The target is an HNH domain-containing protein from the Terrabacteria group.

Target sequence: MAKTSKSANRCVYCGSEGPLTVDHVVPISRWREFGVRRMVLDNKSNRVWACLPCNHAKGSMSPQEWFERHPDYRERFLKEAKYLSDTVKRIAGLL

The binder is an antibody Fv with the starting sequences: VH: QVQLVQSGAEVKKPGASVKVSCKASGYTFDDGVINWMRQAPGQGLEWMGWISTYDGGTTYADKFQGRVTFTLDTSISTAYMELSRLRSDDTAVYYCARYVVTSDKRLDEKWGQGTLVTVSS VL: DVVMTQSPLSLPVTLGQPASISCRSSQSLLFVRGKSLLHWYLQKPGQSPQLLIYLASNRAWGVPDRFSGSGSGTDFTLKISRVEAEDVGVYYCMQKLPGSSTFGQGTKLEIK

Structure prediction before any mutation:
């Protein structure tokens, strides 16, 4: 029997239920490199669930760098990341 | 920077309920997971569960399942932990905590100052 | 439940000397990407706990490099290369496996 109070969310990258954190898909610290204001990235439209190991491993990689290293994570990410802005999608190479 | 400020100490009788607040400031409230822990006097730390400030999802430790409820009021950036049917062994300091990923991509974890709940007849 | 066992429970140390704290898990904490879901915390007297080490070996923000963590799976170690007066307090390991978390009993470090 599944725990009734347990969150249904899983890591958007690897699919694990592990300790979940919020990941900023486009790293906020690199806002100047992507030619956007920081507030565009410090926004719900740039946030997904990721397990701590994936968030740590991704670090400050852009989503393109991340998915080049982990092509299998990209497929799940495309299904699970529902609220990304067009700006974030474009930076991530998804448009 | 994130600050977590908790409500003040409480004294309760057995059988009552207590609701501890945890107010976030300095960062967006809807940017993480709030963990709840407690620490009985002279004892170690005990994890109670967490609530997602993103979607309101919860996980409760088995020991507290059925007695604890986590809720949010996003309009005032506040998380709540309510523990019902209090017993004397629920006397403890209760903590909220959340992860913060810093600009250099290291993990930090911010803890509230703690709320002493004393359950006595 | 996953049982976390620390040793020693009391650790008197001379200033400037190294210190080592052991943490053992009743189950493997190995998780995706070869990471072990084990954190270390310090609770200084009268304060809230603070994160020192996450995922067994990564120093949290602001933690001095005299602190290091090692180990994988079930056996973990926190080391302080040179103990300073500000390191006094109780050290906890914590496991973060899916569905539950548990702390070790704590190790009280004091200056002798």
């Amino acid at each position: 029997m599944a725990k009734t109070s347990k969150s249904a969310n899983r890591c958007v990258y690897c699919g694990s239920e592990g300790p979940l954190t919020v990941d900023h898909v486009v790293p906020i610290s690199r806002w100047r490199e992507f030619g956007v204001r920081r507030m565009v990235l410090d926004n719900k439209s740039n946030r997904v669930w990721a397990c701590l190991p994936c968030n740590h491993a991704k670090g400050s990689m852009s989503p393109q760098e991340w998915f080049e290293r982990h092509p299998d994570y990209r497929e799940r990410f495309l299904k699970e990341a529902k609220y990304l802005s067009d700006t974030v999608k474009r930076i991530a190479g998804l448009l | 920077q994130v600050q977590l400020v908790q409500s003040g100490a409480e004294v309760k009788k057995p059988g009552a309920s207590v609701k501890v607040s945890c107010k976030a400031s300095g960062y967006t409230f809807d940017d993480g997971v709030i963990n709840w822990m407690r620490q009985a006097p002279g004892q170690g730390l005990e994890w109670m569960g967490w609530i997602s400030t993103y979607d309101g999802g919860t996980t409760y430790a088995d020991k507290f399942q059925g007695r604890v409820t986590f809720t949010l009021d996003t309009s005032i950036s506040t998380a709540y932990m309510e523990l019902s049917r209090l017993r004397s062994d629920d006397t403890a300091v209760y903590y909220c905590a959340r992860y913060v990923v810093t600009s250099d991509k290291r993990l930090d974890e911010k803890w509230g100052q703690g709320t002493l709940v004393t359950v006595s007849s | 439940d996953v049982v976390m066992t620390q040793s020693p429970l009391s650790l008197p140390v001379t200033l400037g000397q190294p210190a080592s704290i052991s943490c053992r898990s009743s189950q493997s904490l190995l998780f995706v990407r070869g990471k072990s879901l084990l954190h270390w915390y310090l609770q200084k007297p009268g304060q809230s706990p603070q994160l020192l080490i996450y995922l067994a070996s990564n120093r949290a923000w602001g933690v001095p490099d005299r602190f290091s963590g090692s180990g994988s799976g079930t056996d973990f170690t926190l080391k302080i290369s040179r103990v300073e007066a500000e390191d006094v307090g109780v050290y906890y390991c914590m496991q973060k496996l899916p569905g539950s978390s548990t702390f070790g009993q704590g190790t009280k470090l004091e200056i002798k």

The site spans the target's N-terminal loops, strand residues including L20 to H24, R47 and W49, and a helical stretch from L52 to K58, along with I28, R38 and Y73. Binder residues are marked HC (heavy chain) or LC (light chain) and numbered sequentially along each chain; unmarked residues belong to the target. All structures and outcomes are computed predictions, not laboratory measurements.

## Variant 1: HC K105S and LC R33D

With the starting design as the baseline, the predicted binding outcome for HC K105S with LC R33D is a large loss. In CDR-H3, HC K105 originally lies against G59 and S60 and hydrogen bonds to the G59 backbone. In CDR-L1, LC R33 hydrogen bonds to H70 and Y73. The variant cannot be placed reliably on the target, and neither substitution can be blamed individually.

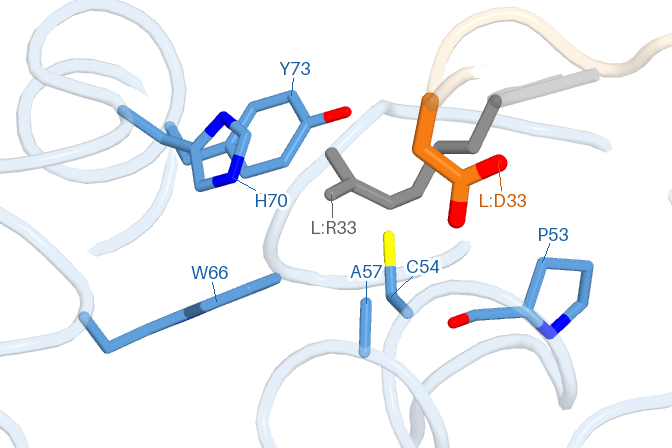
LC R33D near P53, H70 and Y73, with the old side chain gray, the new one orange and target residues blue. Throughout, dashed lines are the polar contacts of just the one model drawn; the text counts only contacts that most of the models share.

## Variant 2: HC D30Y

HC D30Y seems to leave predicted affinity intact. This CDR-H1 position trades salt bridges with K44 and R47 for packing against V22, suggesting that those charge pairs are dispensable or that the ring compensates. The baseline keeps aspartate.

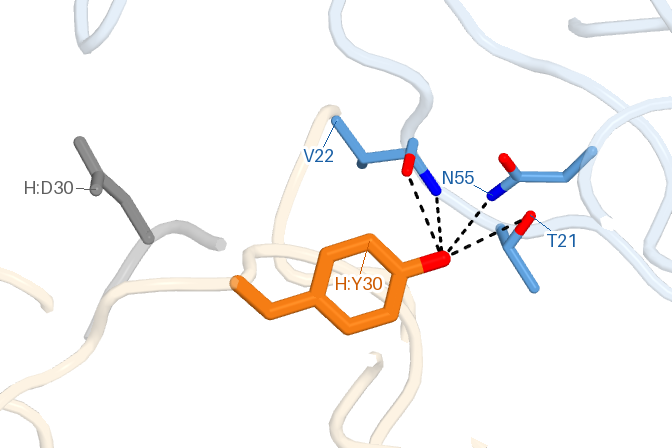
HC D30Y near T21, V22 and N55, with the old binder laid onto the new pose.

## Variant 3: LC F31Q

LC F31Q weakens modelled affinity for the target. The CDR-L1 phenylalanine rests on S16, G18 and P53, whereas glutamine yields no dependable model of the complex. A flexible polar side chain probably covers this glycine and proline surface less well than a flat ring.

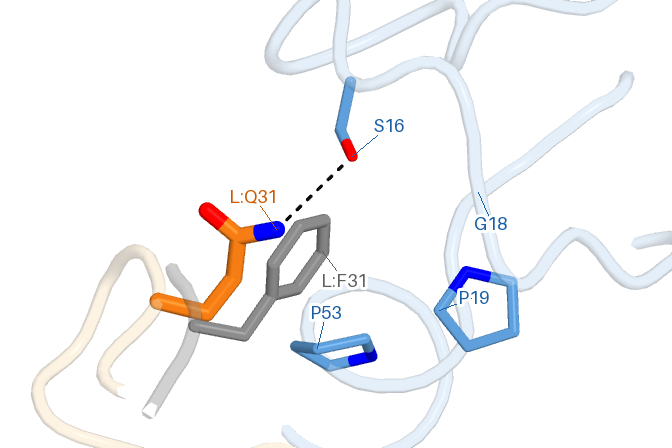
LC F31Q beside S16, G18, P19 and P53.

## Variant 4: HC V101M

Under HC V101M, predicted binding is better. Valine at this CDR-H3 position only grazes N55, while methionine packs against it, plausibly because the longer, unbranched chain spans the gap. HC K105 loses its packing with S60. The variant becomes the baseline.

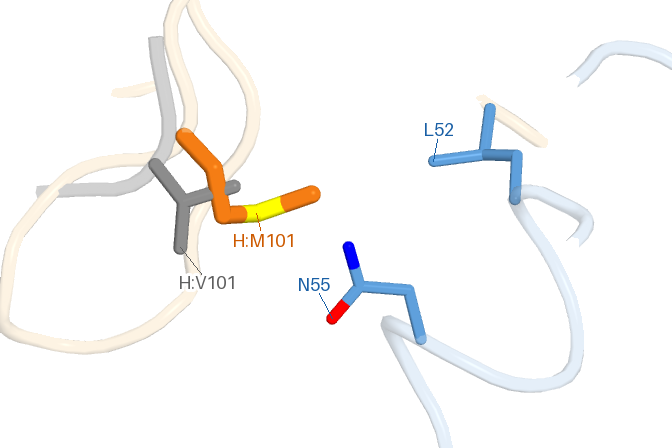
HC V101M beside L52 and N55.

## Variant 5: HC S103E

Modelling HC S103E suggests better binding. The CDR-H3 serine makes only marginal contact with S29. Glutamate lies against I28 and forms a salt bridge with R38, so both its length and its charge appear useful. Although HC D31 and HC S52 lose packing with R47 and W49, respectively, the substitution is carried forward.

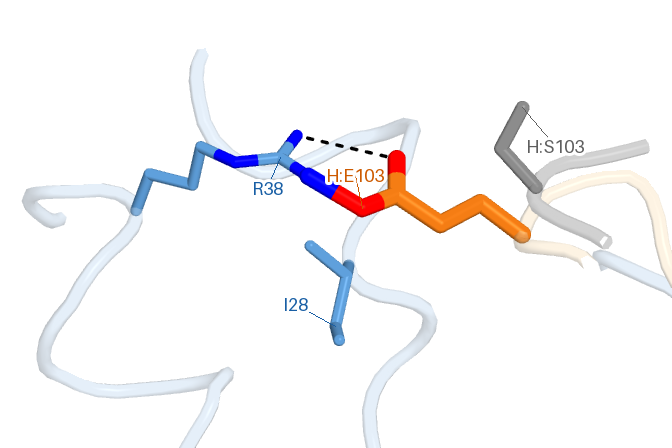
HC S103E beside I28 and R38.

## Variant 6: HC D55N and HC K105H

The computed binding outcome for HC D55N with HC K105H is essentially no change, and the baseline stands. In CDR-H2, asparagine keeps the hydrogen bond to the A8 backbone but loses contact with S7. Histidine gives up lysine's salt bridge with D23 and hydrogen bond to N55, bonding instead to the G59 backbone. It also removes a positive charge near K58, so gains and losses may cancel.

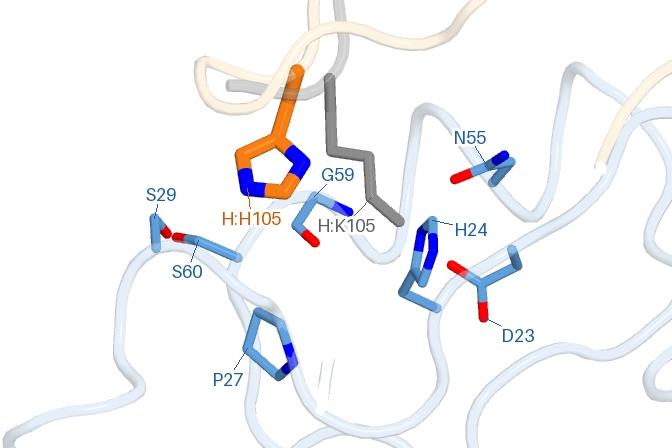
HC K105H among D23, N55, G59 and S60.

## Variant 7: LC L55Y

LC L55Y appears to diminish predicted affinity sharply. The CDR-L2 leucine sits against L52 and P53, and with tyrosine the binder finds no reliable placement. This nonpolar patch may lack room for a larger, rigid ring bearing a hydroxyl.

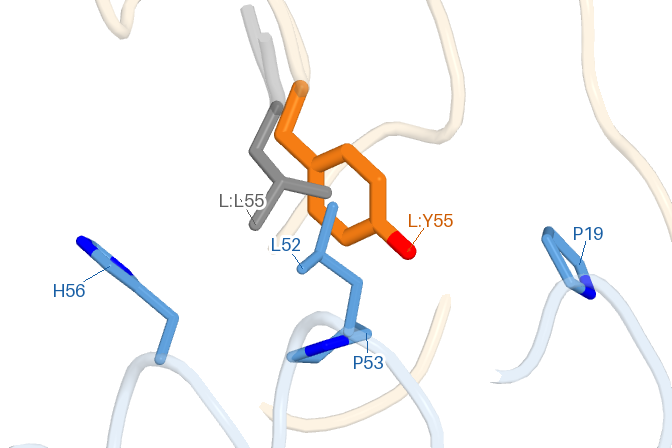
LC L55Y near P19, L52, P53 and H56.

## Variant 8: HC S52T

HC S52T leaves modelled affinity about as it is and is not retained. The CDR-H2 serine skims S7, N9 and W49. Threonine, one methyl group larger, packs against W49, and HC D30 gains a salt bridge with K44, but these contacts bring no evident benefit.

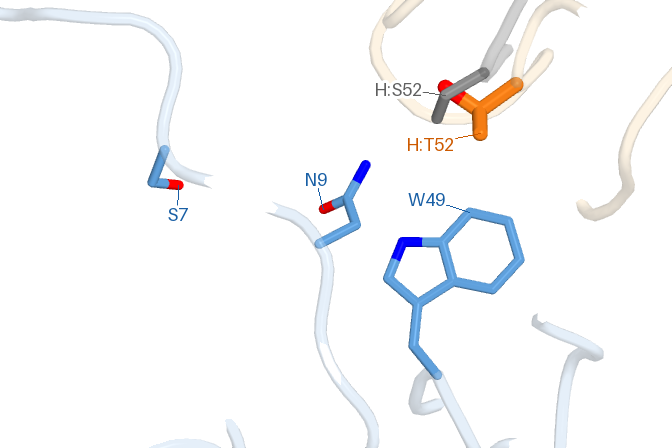
HC S52T beside S7, N9 and W49.

## Variant 9: HC E103G

Under HC E103G, binding is predicted to be worse. Glycine loses both the I28 packing and the R38 salt bridge, leaving a faint contact with S29. This supports a role for the glutamate side chain, though added loop flexibility could also contribute.

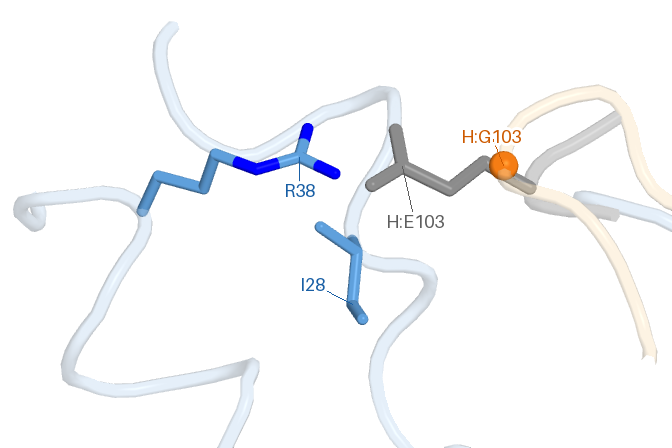
HC E103G beside I28 and R38.

## Variant 10: HC D55S

Calculations on HC D55S suggest poorer binding. Aspartate hydrogen bonds to S7 and the A8 backbone, whereas serine bonds to N9. HC T58 also loses its backbone pairing with S5. That pairing disappears in variant 6 as well, so the A8 bond, which asparagine preserves, may be the more relevant difference.

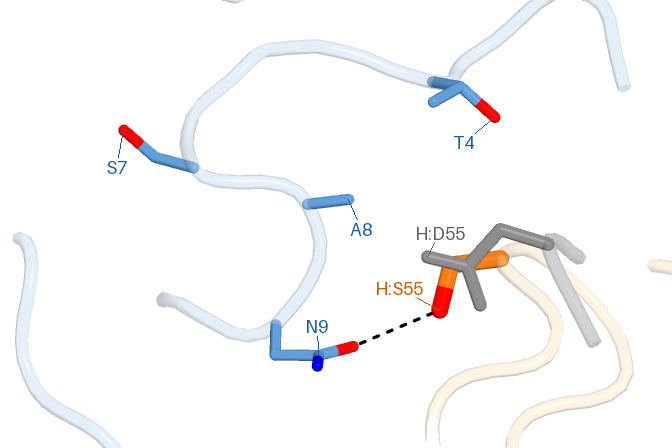
HC D55S near T4, S7, A8 and N9.

## Variant 11: LC F31S

Relative to the baseline, the expected binding outcome for LC F31S is a loss. Serine scarcely reaches P53 and gives up the ring's packing with S16 and G18, while neighbouring LC V32 also stops packing against P53. As with glutamine, a polar replacement seems ill suited to this surface.

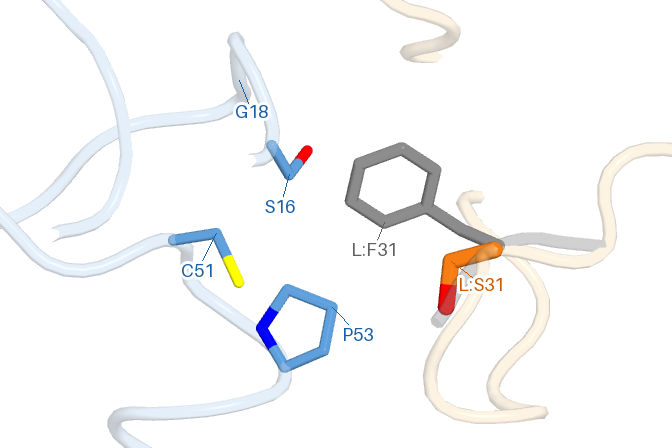
LC F31S near S16, G18, C51 and P53.

## Variant 12: HC M101S and HC E103Y

HC M101S with HC E103Y seems to diminish computed affinity greatly. Serine forfeits methionine's packing with N55. Tyrosine still meets I28 but replaces the R38 salt bridge with hydrogen bonds to R38 and D42. HC K105 also loses its bonds to D23 and N55, suggesting a wider disturbance of CDR-H3 that cannot be assigned to either substitution alone.

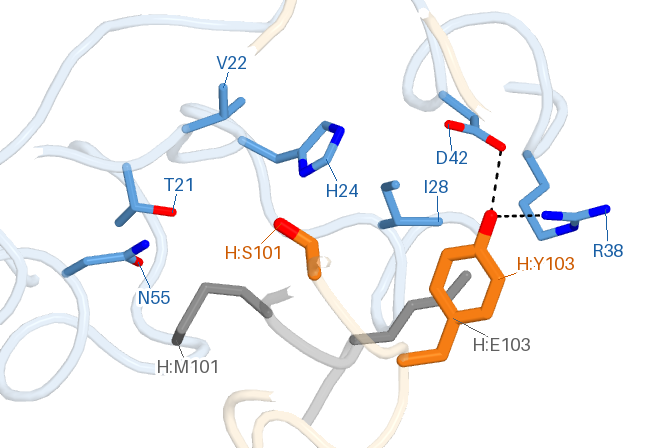
HC M101S and HC E103Y among V22, H24, I28, R38, D42 and N55.

## Variant 13: HC D31E and LC R33H

HC D31E with LC R33H improves predicted affinity, and both enter the baseline. In CDR-H1, aspartate hardly reaches V22 and R47; glutamate, one methylene longer, packs against both and forms a salt bridge with R47. Histidine retains arginine's packing with P53, C54 and A57, adds the aromatic W66 and Y73, and hydrogen bonds to Y73 instead of H70. Either substitution could account for the gain, which comes despite a lost hydrogen bond between LC Y54 and H56.

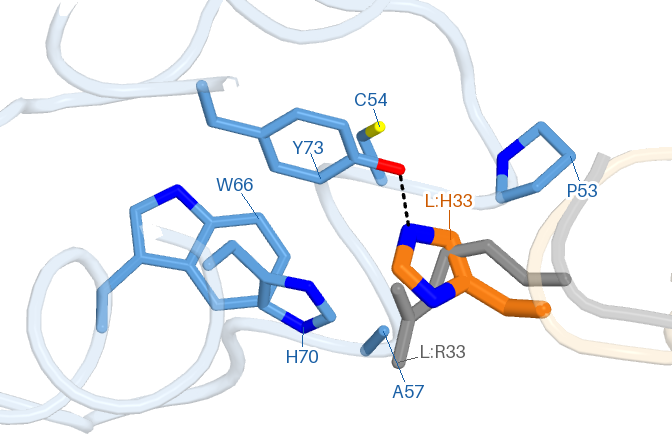
LC R33H among P53, C54, A57, W66, H70 and Y73.

## Variant 14: HC T53I and HC E103S

Under HC T53I with HC E103S, modelled binding is worse. The CDR-H2 threonine brushes W49, while isoleucine makes no consistent contact. Serine surrenders the I28 packing and R38 salt bridge, though it removes a negative charge near D42. Variants 5 and 9 point to the missing glutamate as a likely cause; the isoleucine's own effect is unresolved.

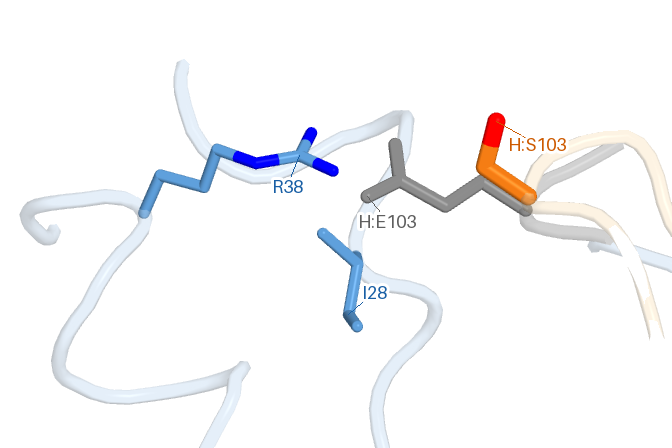
HC E103S beside I28 and R38.

## Variant 15: HC V33M and LC K96V

Modelling HC V33M with LC K96V suggests better binding, and the pair is carried forward. In CDR-H1, valine's slight contact with W49 gives way to methionine packing against the nonpolar P19 and L20. In CDR-L3, lysine and valine alike only graze P19. The new packing is a plausible explanation, but removing the lysine's charge may also matter.

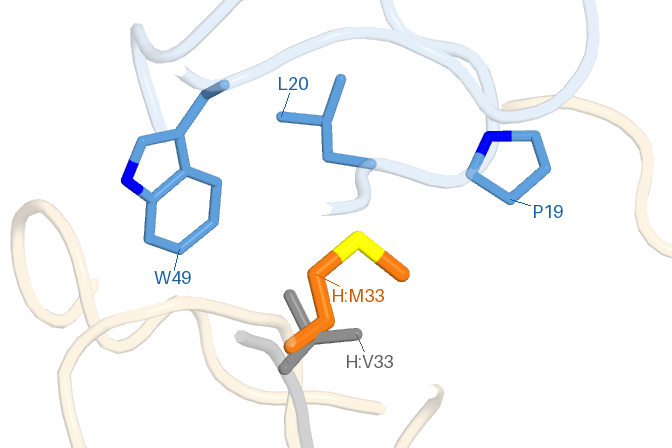
HC V33M near P19, L20 and W49.

## Variant 16: HC S52D

The predicted binding outcome for HC S52D is neutral, so serine stays. In place of light contacts with S7, N9 and W49, aspartate forms a salt bridge with K6. Losses nearby may offset it: HC Y54 stops packing against N9, and HC D55 loses its hydrogen bond to S7.

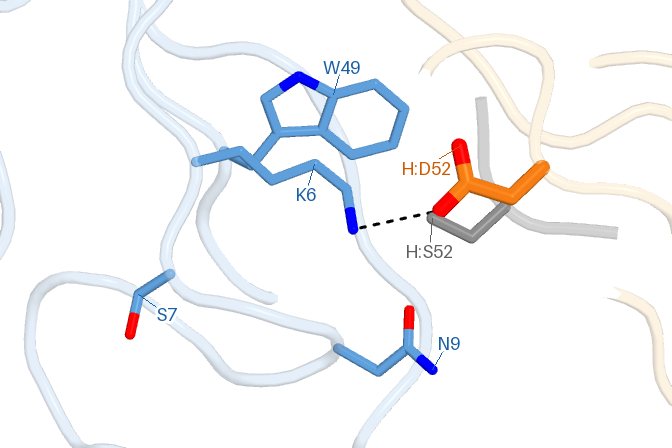
HC S52D near K6, S7, N9 and W49.

## Variant 17: HC S52L

HC S52L appears to reduce modelled affinity. Leucine packs against N9 and W49, which serine only skims, but HC W50 loses its packing with S7, HC Y54 its packing with N9, and HC D55 its bond to S7. The branched bulk may displace these neighbours from the target's N-terminal loop.

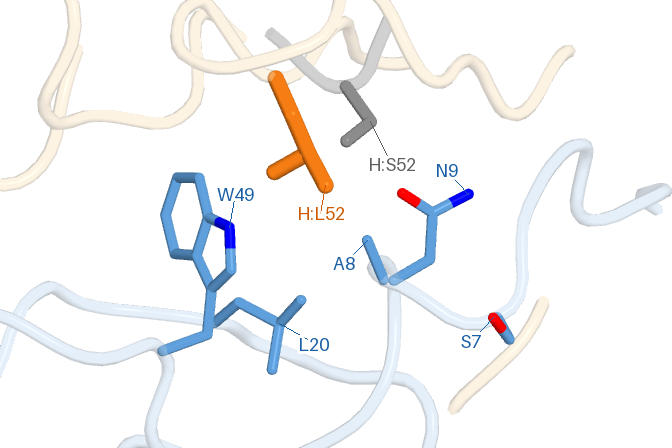
HC S52L among S7, A8, N9, L20 and W49.

## Variant 18: HC W50V and HC S52H

Under HC W50V with HC S52H, predicted binding is largely unaffected, and the baseline is kept. Valine makes no steady contact, while histidine takes over the S7 packing supplied by the CDR-H2 tryptophan. Shrinking one side chain may make room for enlarging the other, although neither substitution is tested alone.

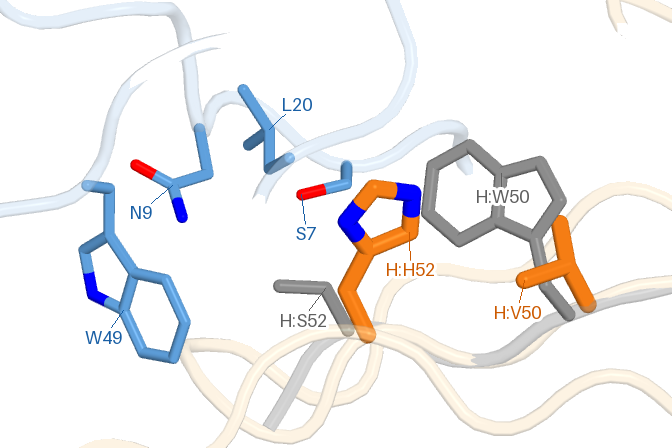
HC W50V and HC S52H near S7, N9, L20 and W49.

## Final design and target preferences

Variant 15 is the best overall, with a confidently modelled interface and far better predicted binding than the start. It carries HC D31E, HC V33M, HC V101M, HC S103E, LC R33H and LC K96V.

Final sequences: VH: QVQLVQSGAEVKKPGASVKVSCKASGYTFDEGMINWMRQAPGQGLEWMGWISTYDGGTTYADKFQGRVTFTLDTSISTAYMELSRLRSDDTAVYYCARYVMTEDKRLDEKWGQGTLVTVSS VL: DVVMTQSPLSLPVTLGQPASISCRSSQSLLFVHGKSLLHWYLQKPGQSPQLLIYLASNRAWGVPDRFSGSGSGTDFTLKISRVEAEDVGVYYCMQVLPGSSTFGQGTKLEIK

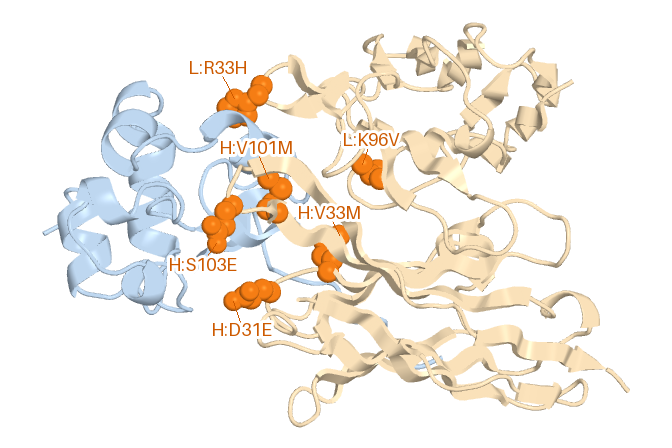
The final complex, with the target pale blue, the binder pale orange and side chains that differ from the start as orange spheres.

On the light chain, the predictions favor nonpolar cover around P53: an aromatic ring at LC 31 and a moderately sized aliphatic side chain at LC 55. In CDR-H3, they favor a long nonpolar side chain at HC 101 against N55, and glutamate at HC 103 to reach I28 and R38. HC 55 appears best served by a side chain that hydrogen bonds to the A8 backbone. Glutamate at HC 31, methionine at HC 33, histidine at LC 33 and valine at LC 96 are supported only as members of pairs.

The predictions disfavor polar replacements at LC 31, tyrosine at LC 55, small residues at HC 103, serine at HC 55 and leucine at the otherwise tolerant HC 52. They also weigh strongly against HC K105S with LC R33D, and HC M101S with HC E103Y. A new contact does not by itself ensure better predicted binding, particularly where it costs neighbouring residues their own.